# A nanobody against riboflavin kinase

An arginine, set between a glutamine and a phenylalanine, offered its long, charged side chain from a loop of riboflavin kinase from Clostridia. That loop formed part of the site for a 116-residue nanobody. All structures and outcomes described here were computed, and none was measured.

Target sequence: MKEQFSFTGRVIEGHHLGHTLGFPTANIVVTPGERVPSFGVYAAWVTLPDGSRHAAVTNLGVRPTVEEAGALWVESYLLDFSGDLYGQELTVTLCHFLRPEQRFPSVEALRQAIAKNADEARALLLGEKETPASEDP

Starting nanobody: EVQLVESGGGLVQAGGSLGLSCSASGLLLSFYTAGWYRQAPGKQREFVARITSGGSTNYADTVKGRFTISRDNAKNTVYLQMNSLKPEDTAVYYCSSFLPFMPPYWGQGTLVTVSS

The two are predicted to dock like this:
Amino acid sequence: MKEQFSFTGRVIEGHHLGHTLGFPTANIVVTPGERVPSFGVYAAWVTLPDGSRHAAVTNLGVRPTVEEAGALWVESYLLDFSGDLYGQELTVTLCHFLRPEQRFPSVEALRQAIAKNADEARALLLGEKETPASEDP
Amino acid sequence: EVQLVESGGGLVQAGGSLGLSCSASGLLLSFYTAGWYRQAPGKQREFVARITSGGSTNYADTVKGRFTISRDNAKNTVYLQMNSLKPEDTAVYYCSSFLPFMPPYWGQGTLVTVSS
Repeated sequence: MKEQFSFTGRVIEGHHLGHTLGFPTANIVVTPGERVPSFGVYAAWVTLPDGSRHAAVTNLGVRPTVEEAGALWVESYLLDFSGDLYGQELTVTLCHFLRPEQRFPSVEALRQAIAKNADEARALLLGEKETPASEDP
Repeated sequence: EVQLVESGGGLVQAGGSLGLSCSASGLLLSFYTAGWYRQAPGKQREFVARITSGGSTNYADTVKGRFTISRDNAKNTVYLQMNSLKPEDTAVYYCSSFLPFMPPYWGQGTLVTVSS
């Protein structure tokens, strides 16, 4: 079996950008283990405290904080989900690497990239994109 | 291209006040969390203050009650008002913007020196 990375942590405050732009995120900060996967954007499963599981687009990276040098920031946009997750403990399981972290010249470029990543995650985790009715020659 | 440019640093006497500005281009700071960090000689960069897109603020314990972070969305600028300055506030002050799904952006820093 391929090794899968999971991170567990409590959702922290500060998510207004995603809500304003249509991709609200649940953010956790975790201490890395002995192995750290490549930084970037993944198709992932997010497990809530009630045991329910949601497909997500998750970014793994580091952010400027002195409280925990080398801490991982795990930012998850849960697909087809609405609700306030602040203060809840989540488990994020990385499934498929989609792209490395990128800088974007504008908010619109960021939104388009996230939308593309959401489509990819749905196809990989839920099978939505691979339901052919017919095939081109 | 995203750029953050700090200004307002200088020399000030202990007990004095100084205002810092961080002007952004290439993004709208009103959508992002922005913050101030500082690095004194021989020390690690440390958190000073943060303002979220929703307007919530957080401060390091060492500056609470003396420093105020604020934002002017029309000017795409974040400010740090520093009052009751102490010699231990001497540092290079950096502006940072915390963008989801991206590495953080940093300015080049502005030096604040507080003489006793």

Residues are numbered sequentially along each chain, not by an antibody scheme. Initially, the binder's CDR3 lay against that arginine, R103, and reached toward the target's E75. CDR1 touched the target's L17, and the framework met the loop around P64.

Round 1. The edits F101Y and M102K, both in CDR3, decreased predicted affinity. The binder's F101 had nestled among the target's V41, V57, T58, N59, E75 and I114, while M102 lay along R103 and F104. The variant could not be placed reliably. Burying a hydroxyl or a charge in these partly nonpolar surroundings may have been costly, but either edit could have been responsible.

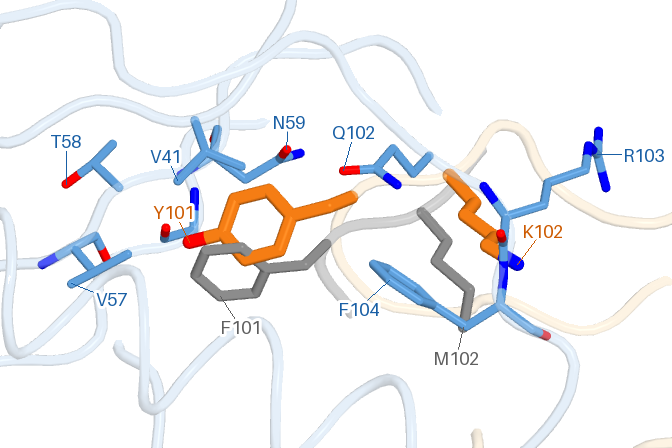
F101Y and M102K laid onto the earlier pose near target V57, E75, R103 and F104, with old side chains gray, new ones orange and target residues blue. In every panel, a dashed line is a polar contact in that particular model; a bond that most other predictions lack is treated as absent in the text.

Round 2. With G26F in CDR1, predicted affinity was essentially unchanged. Neither glycine nor phenylalanine made lasting contact with the target, so the ring apparently had nothing to cover. Elsewhere, the binder's F47 met the target's V66, and its Y37 lost a hydrogen bond to the P64 backbone. The edit was not kept.

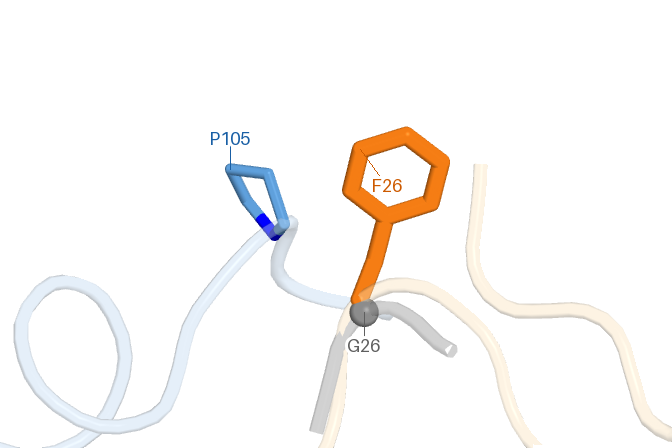
G26F beside target P105.

Round 3. L99P in CDR3 left predicted affinity about level. Leucine had only grazed the target's R63 and E75, whereas proline hydrogen-bonded to R63 through its backbone. The binder's P103 gained a backbone bond to the target's R103, but Y37 lost its bond to P64. These changes may have offset each other, and the starting design stayed.

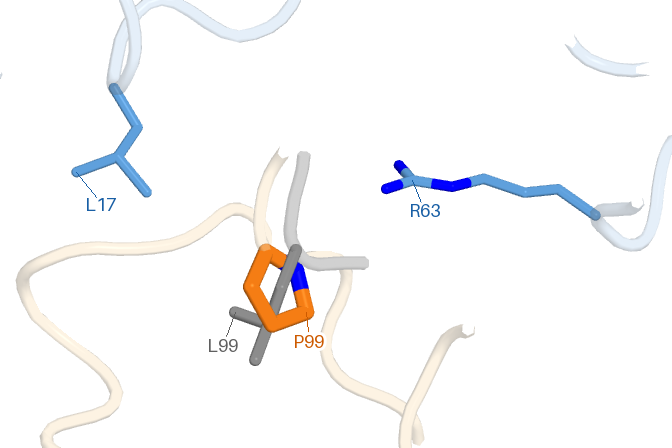
L99P with target L17 and R63.

Round 4. Together, F31E in CDR1 and F101L in CDR3 greatly increased predicted affinity. The pose shifted. F31 had rested on the target's L17, whereas E31 lay against V107 and hydrogen-bonded to its backbone, a natural role for a carboxylate near the start of a helix. L101 retained the contacts with the target's E75 and I114, including the backbone bond to E75, but exchanged V41, V57, T58 and N59 for F23 and T25. The binder's Y32 now bonded to the backbone of the target's F104 and P105, and its V2 touched P105. The edits' separate shares were unknown, and both passed into the best design so far.

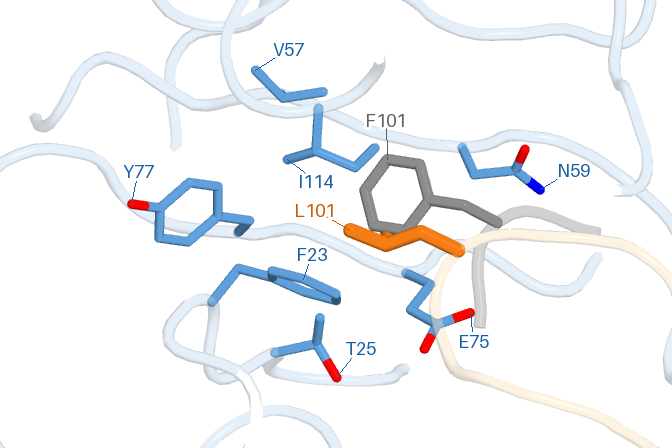
F101L among target F23, T25, V57, E75 and I114.

Round 5. Predicted affinity decreased with S53R in CDR2 and P100A in CDR3. Serine had brushed the target's L17, while arginine bonded to T20 and leaned on L21. Alanine kept proline's contact with the target's L17 but lost F23. Losing the ring's surface and rigidity may have outweighed the new contacts, though a cost from arginine could not be excluded. Both edits were dropped.

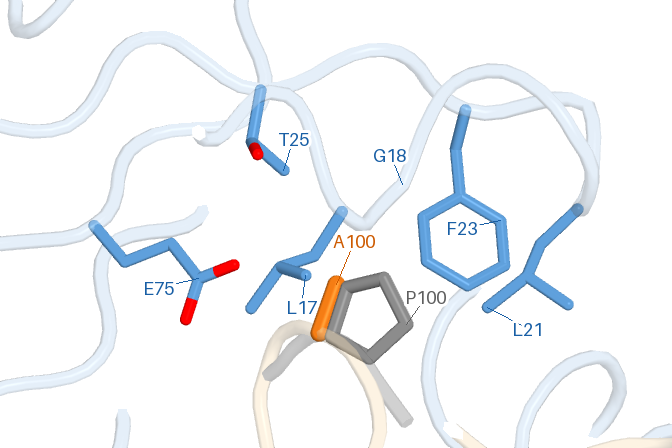
P100A near target L17, L21 and F23.

Round 6. E31V alone brought a large decrease in predicted affinity. Valine still touched the target's V107 but could not reproduce glutamate's hydrogen bond. The binder's neighboring Y32 also lost its bonds to the target's P105 and S106, and Y105 came away from the target's F104. Glutamate, which was retained, seemed to support the arrangement of this whole patch.

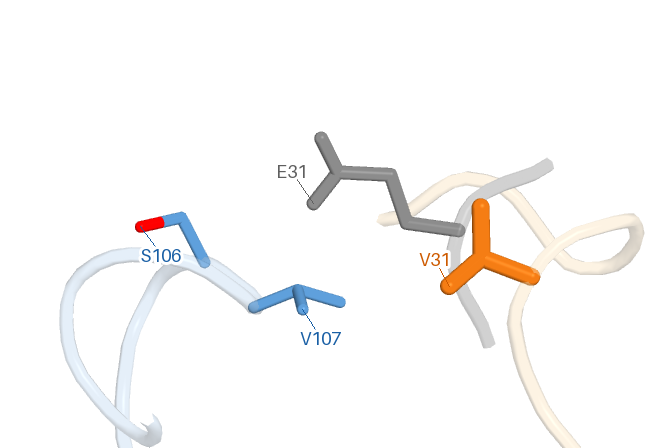
E31V next to target S106 and V107.

Round 7. Pairing L27M in CDR1 with P100R decreased predicted affinity sharply. Methionine, like leucine, only skimmed the target's P105. Arginine reached the target's L17 and L21 and bonded to T25, but both it and the binder's L101 were out of contact with F23. A long, charged chain may have suited this greasy surface poorly, although its effect was not isolated. Neither edit was kept.

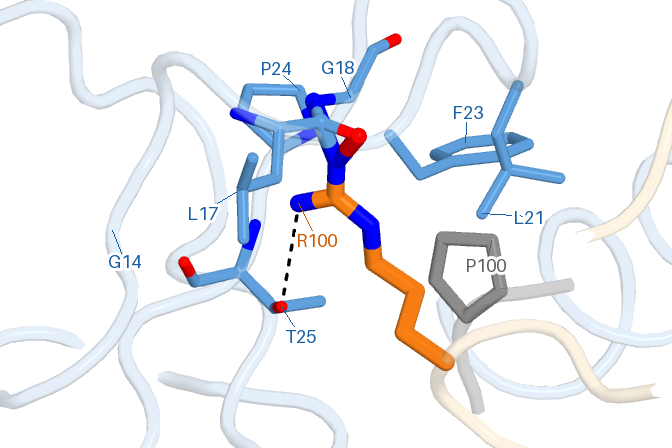
P100R with target L17, L21, F23 and T25.

Round 8. A steep decrease in predicted affinity followed Y32R and P100M, and both were discarded. Tyrosine had bonded to the target's backbone at F104, P105 and S106, and proline had covered L17 and F23. No dependable binding mode emerged for the variant. Each edit replaced a ring with a flexible chain, which plausibly loosened the fit.

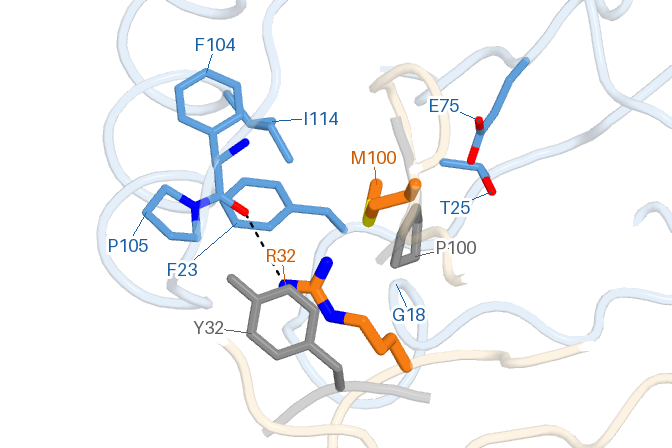
P100M and Y32R with target F23, T25, F104 and P105.

Round 9. The CDR3 edits P103E and Y105S decreased predicted affinity heavily. The binder's P103 had lain along the target's E101, Q102 and R103, while Y105 covered R103 and F104 and bonded to the F104 backbone. The variant's placement was uncertain. Serine lacked tyrosine's reach, and glutamate may have been repelled by the target's E101 despite the nearby arginine. Both were set aside.

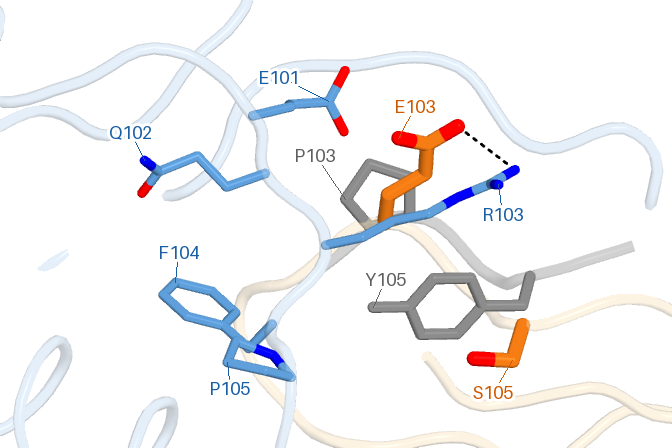
P103E and Y105S along the target loop from E101 to P105.

Round 10. P104W in CDR3 decreased predicted affinity by a wide margin. Tryptophan preserved the backbone bond to the target's R103 but rested on R63 instead of P64. The binder's Y32 lost its bond to the target's S106, and Y105 lost touch with F104. The bulky indole, or the loss of proline's constraint, probably disturbed the neighboring contacts, and proline stayed.

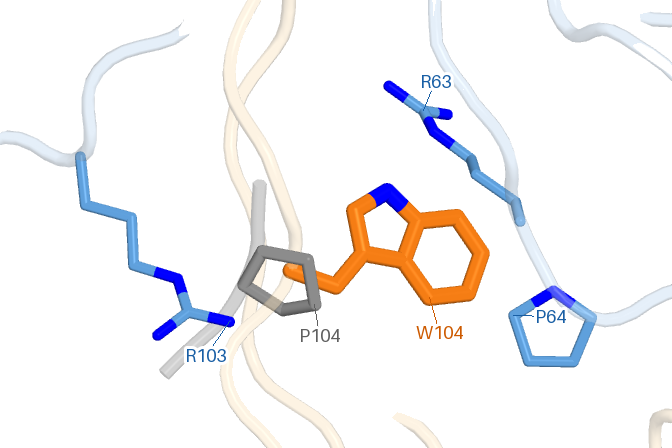
P104W between target R63, P64 and R103.

Round 11. Predicted affinity decreased with Y105I. Isoleucine held no persistent contact where tyrosine had engaged the target's R103 and F104. The pose moved, bringing the binder's M102 onto the target's L110 but separating E31 from V107 and V2 from P105. Hydrophobicity alone seemed insufficient here, without a flat ring or a hydroxyl. Tyrosine was retained.

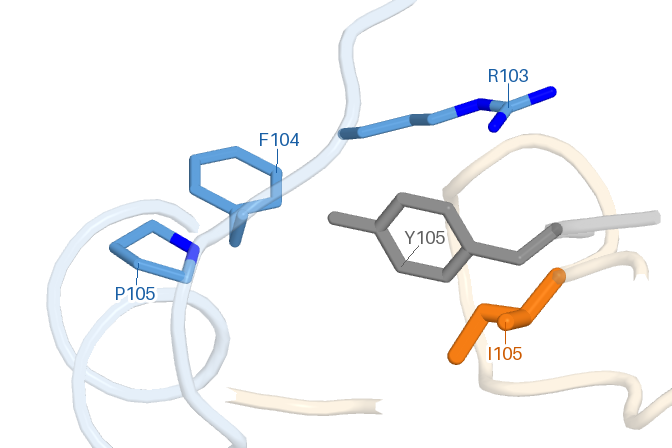
Y105I facing target R103, F104 and P105.

Round 12. Combining L101H and Y105Q produced a large decrease in predicted affinity. The model found no convincing pose, leaving the new contacts unknown. Histidine brought polar atoms to a position facing the target's F23 and I114, and glutamine removed the ring beside R103 and F104. Either could have been harmful, and neither was carried forward.

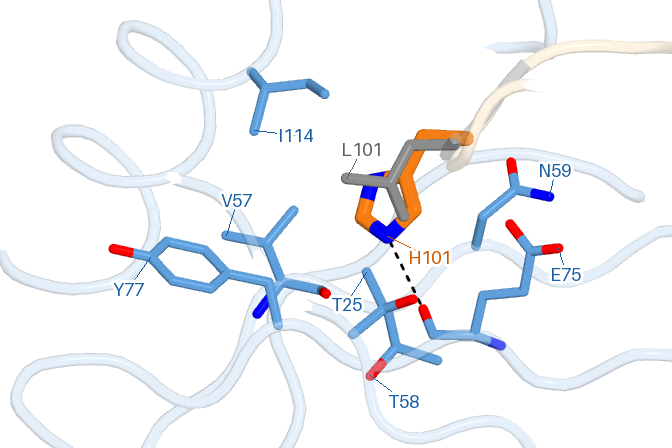
L101H among target T25, V57, E75 and I114.

Round 13. With T33W in CDR1 and R50Y in CDR2, predicted affinity decreased substantially. Tryptophan made fuller contact with the target's L17 than threonine had, but tyrosine lost arginine's contact with H15. The binder's E31 lost its bond to the target's V107, and Y32 its bonds to P105 and S106. The added bulk may have displaced CDR1. The best design so far stood.

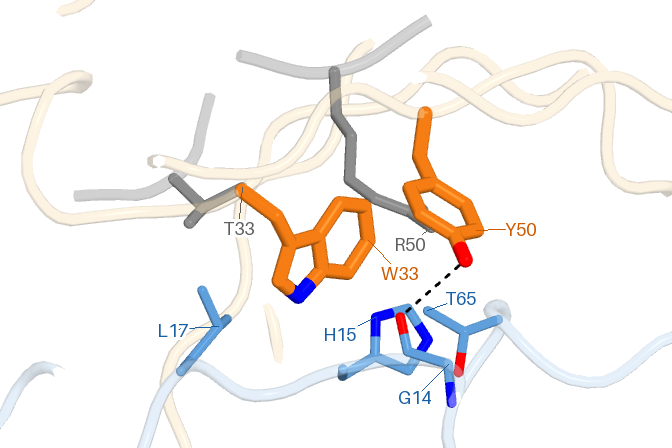
T33W and R50Y near target H15, L17 and T65.

Round 14. P103L in CDR3 increased predicted affinity. Leucine kept proline's contacts with the target's E101, Q102 and R103 and added a backbone-to-backbone hydrogen bond with Q102. Unlike proline, leucine has an amide hydrogen to donate, which may explain the gain. The binder's L99 also reached the target's L21, and Y105 reached P105. E31 lost its bond to V107, so that bond was apparently dispensable in this setting. The variant became the best design so far.

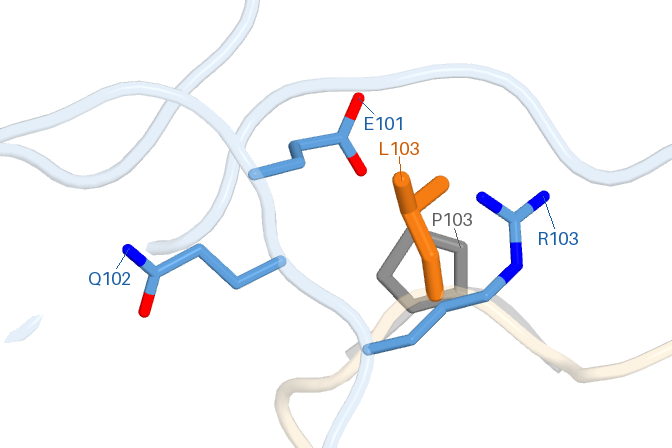
P103L against target E101, Q102 and R103.

Round 15. Y32V with P100Q decreased predicted affinity severely. Valine gave up tyrosine's bonds to the target's F104, P105 and S106 and merely brushed L17. Where proline had met the target's L17 and G18, glutamine touched L17 and T25 and bonded to the F23 backbone. The binder's V2, E31 and L101 lost contact with P105, V107 and F23, respectively. New backbone bonds from CDR3 to the target's R63 and R99 apparently could not compensate. Blame could not be divided, and both edits were dropped.

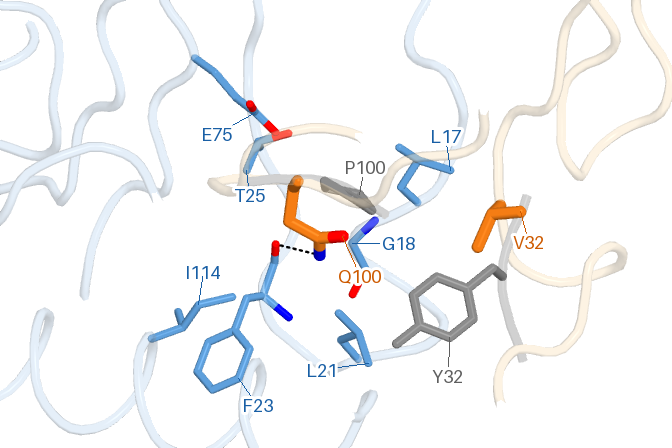
P100Q and Y32V with target L17, G18, F23 and T25.

The best design overall came from round 14 and carried F31E, F101L and P103L. Its interface was confidently modelled, and its predicted affinity was far above that of the start.

Final nanobody: EVQLVESGGGLVQAGGSLGLSCSASGLLLSEYTAGWYRQAPGKQREFVARITSGGSTNYADTVKGRFTISRDNAKNTVYLQMNSLKPEDTAVYYCSSFLPLMLPYWGQGTLVTVSS

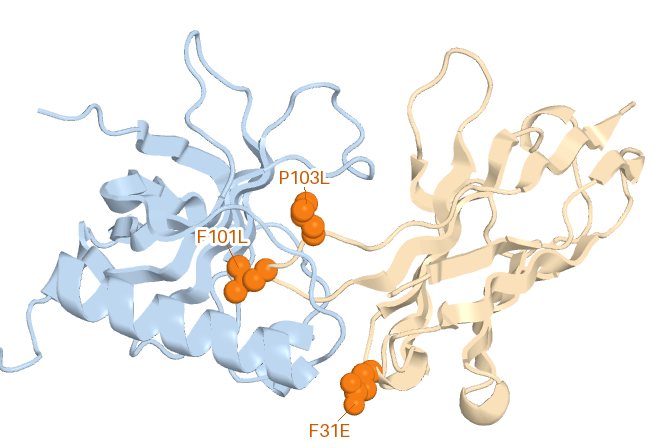
The final complex, with the target pale blue, the binder pale orange and side chains that differ from the start as orange spheres.

The predictions favored a binder that followed the target's loop from E101 to S106 and bonded to its backbone. On the binder, this meant tyrosines at 32 and 105, leucine rather than proline at 103, proline at 104, and glutamate rather than valine at 31, facing the target's V107. They also favored nonpolar binder residues L99, P100 and L101 against the target's L17, L21, F23 and I114, with M102 along R103 and F104. The support for Y32, P100, L101 and M102 came only from paired edits, and proline did about as well as leucine at 99 in the starting design. The changes to avoid were tryptophan at binder position 104, loss of the tyrosine at 105 and, less certainly, polar side chains at 100 to 102 or aromatic bulk at 33 and 50.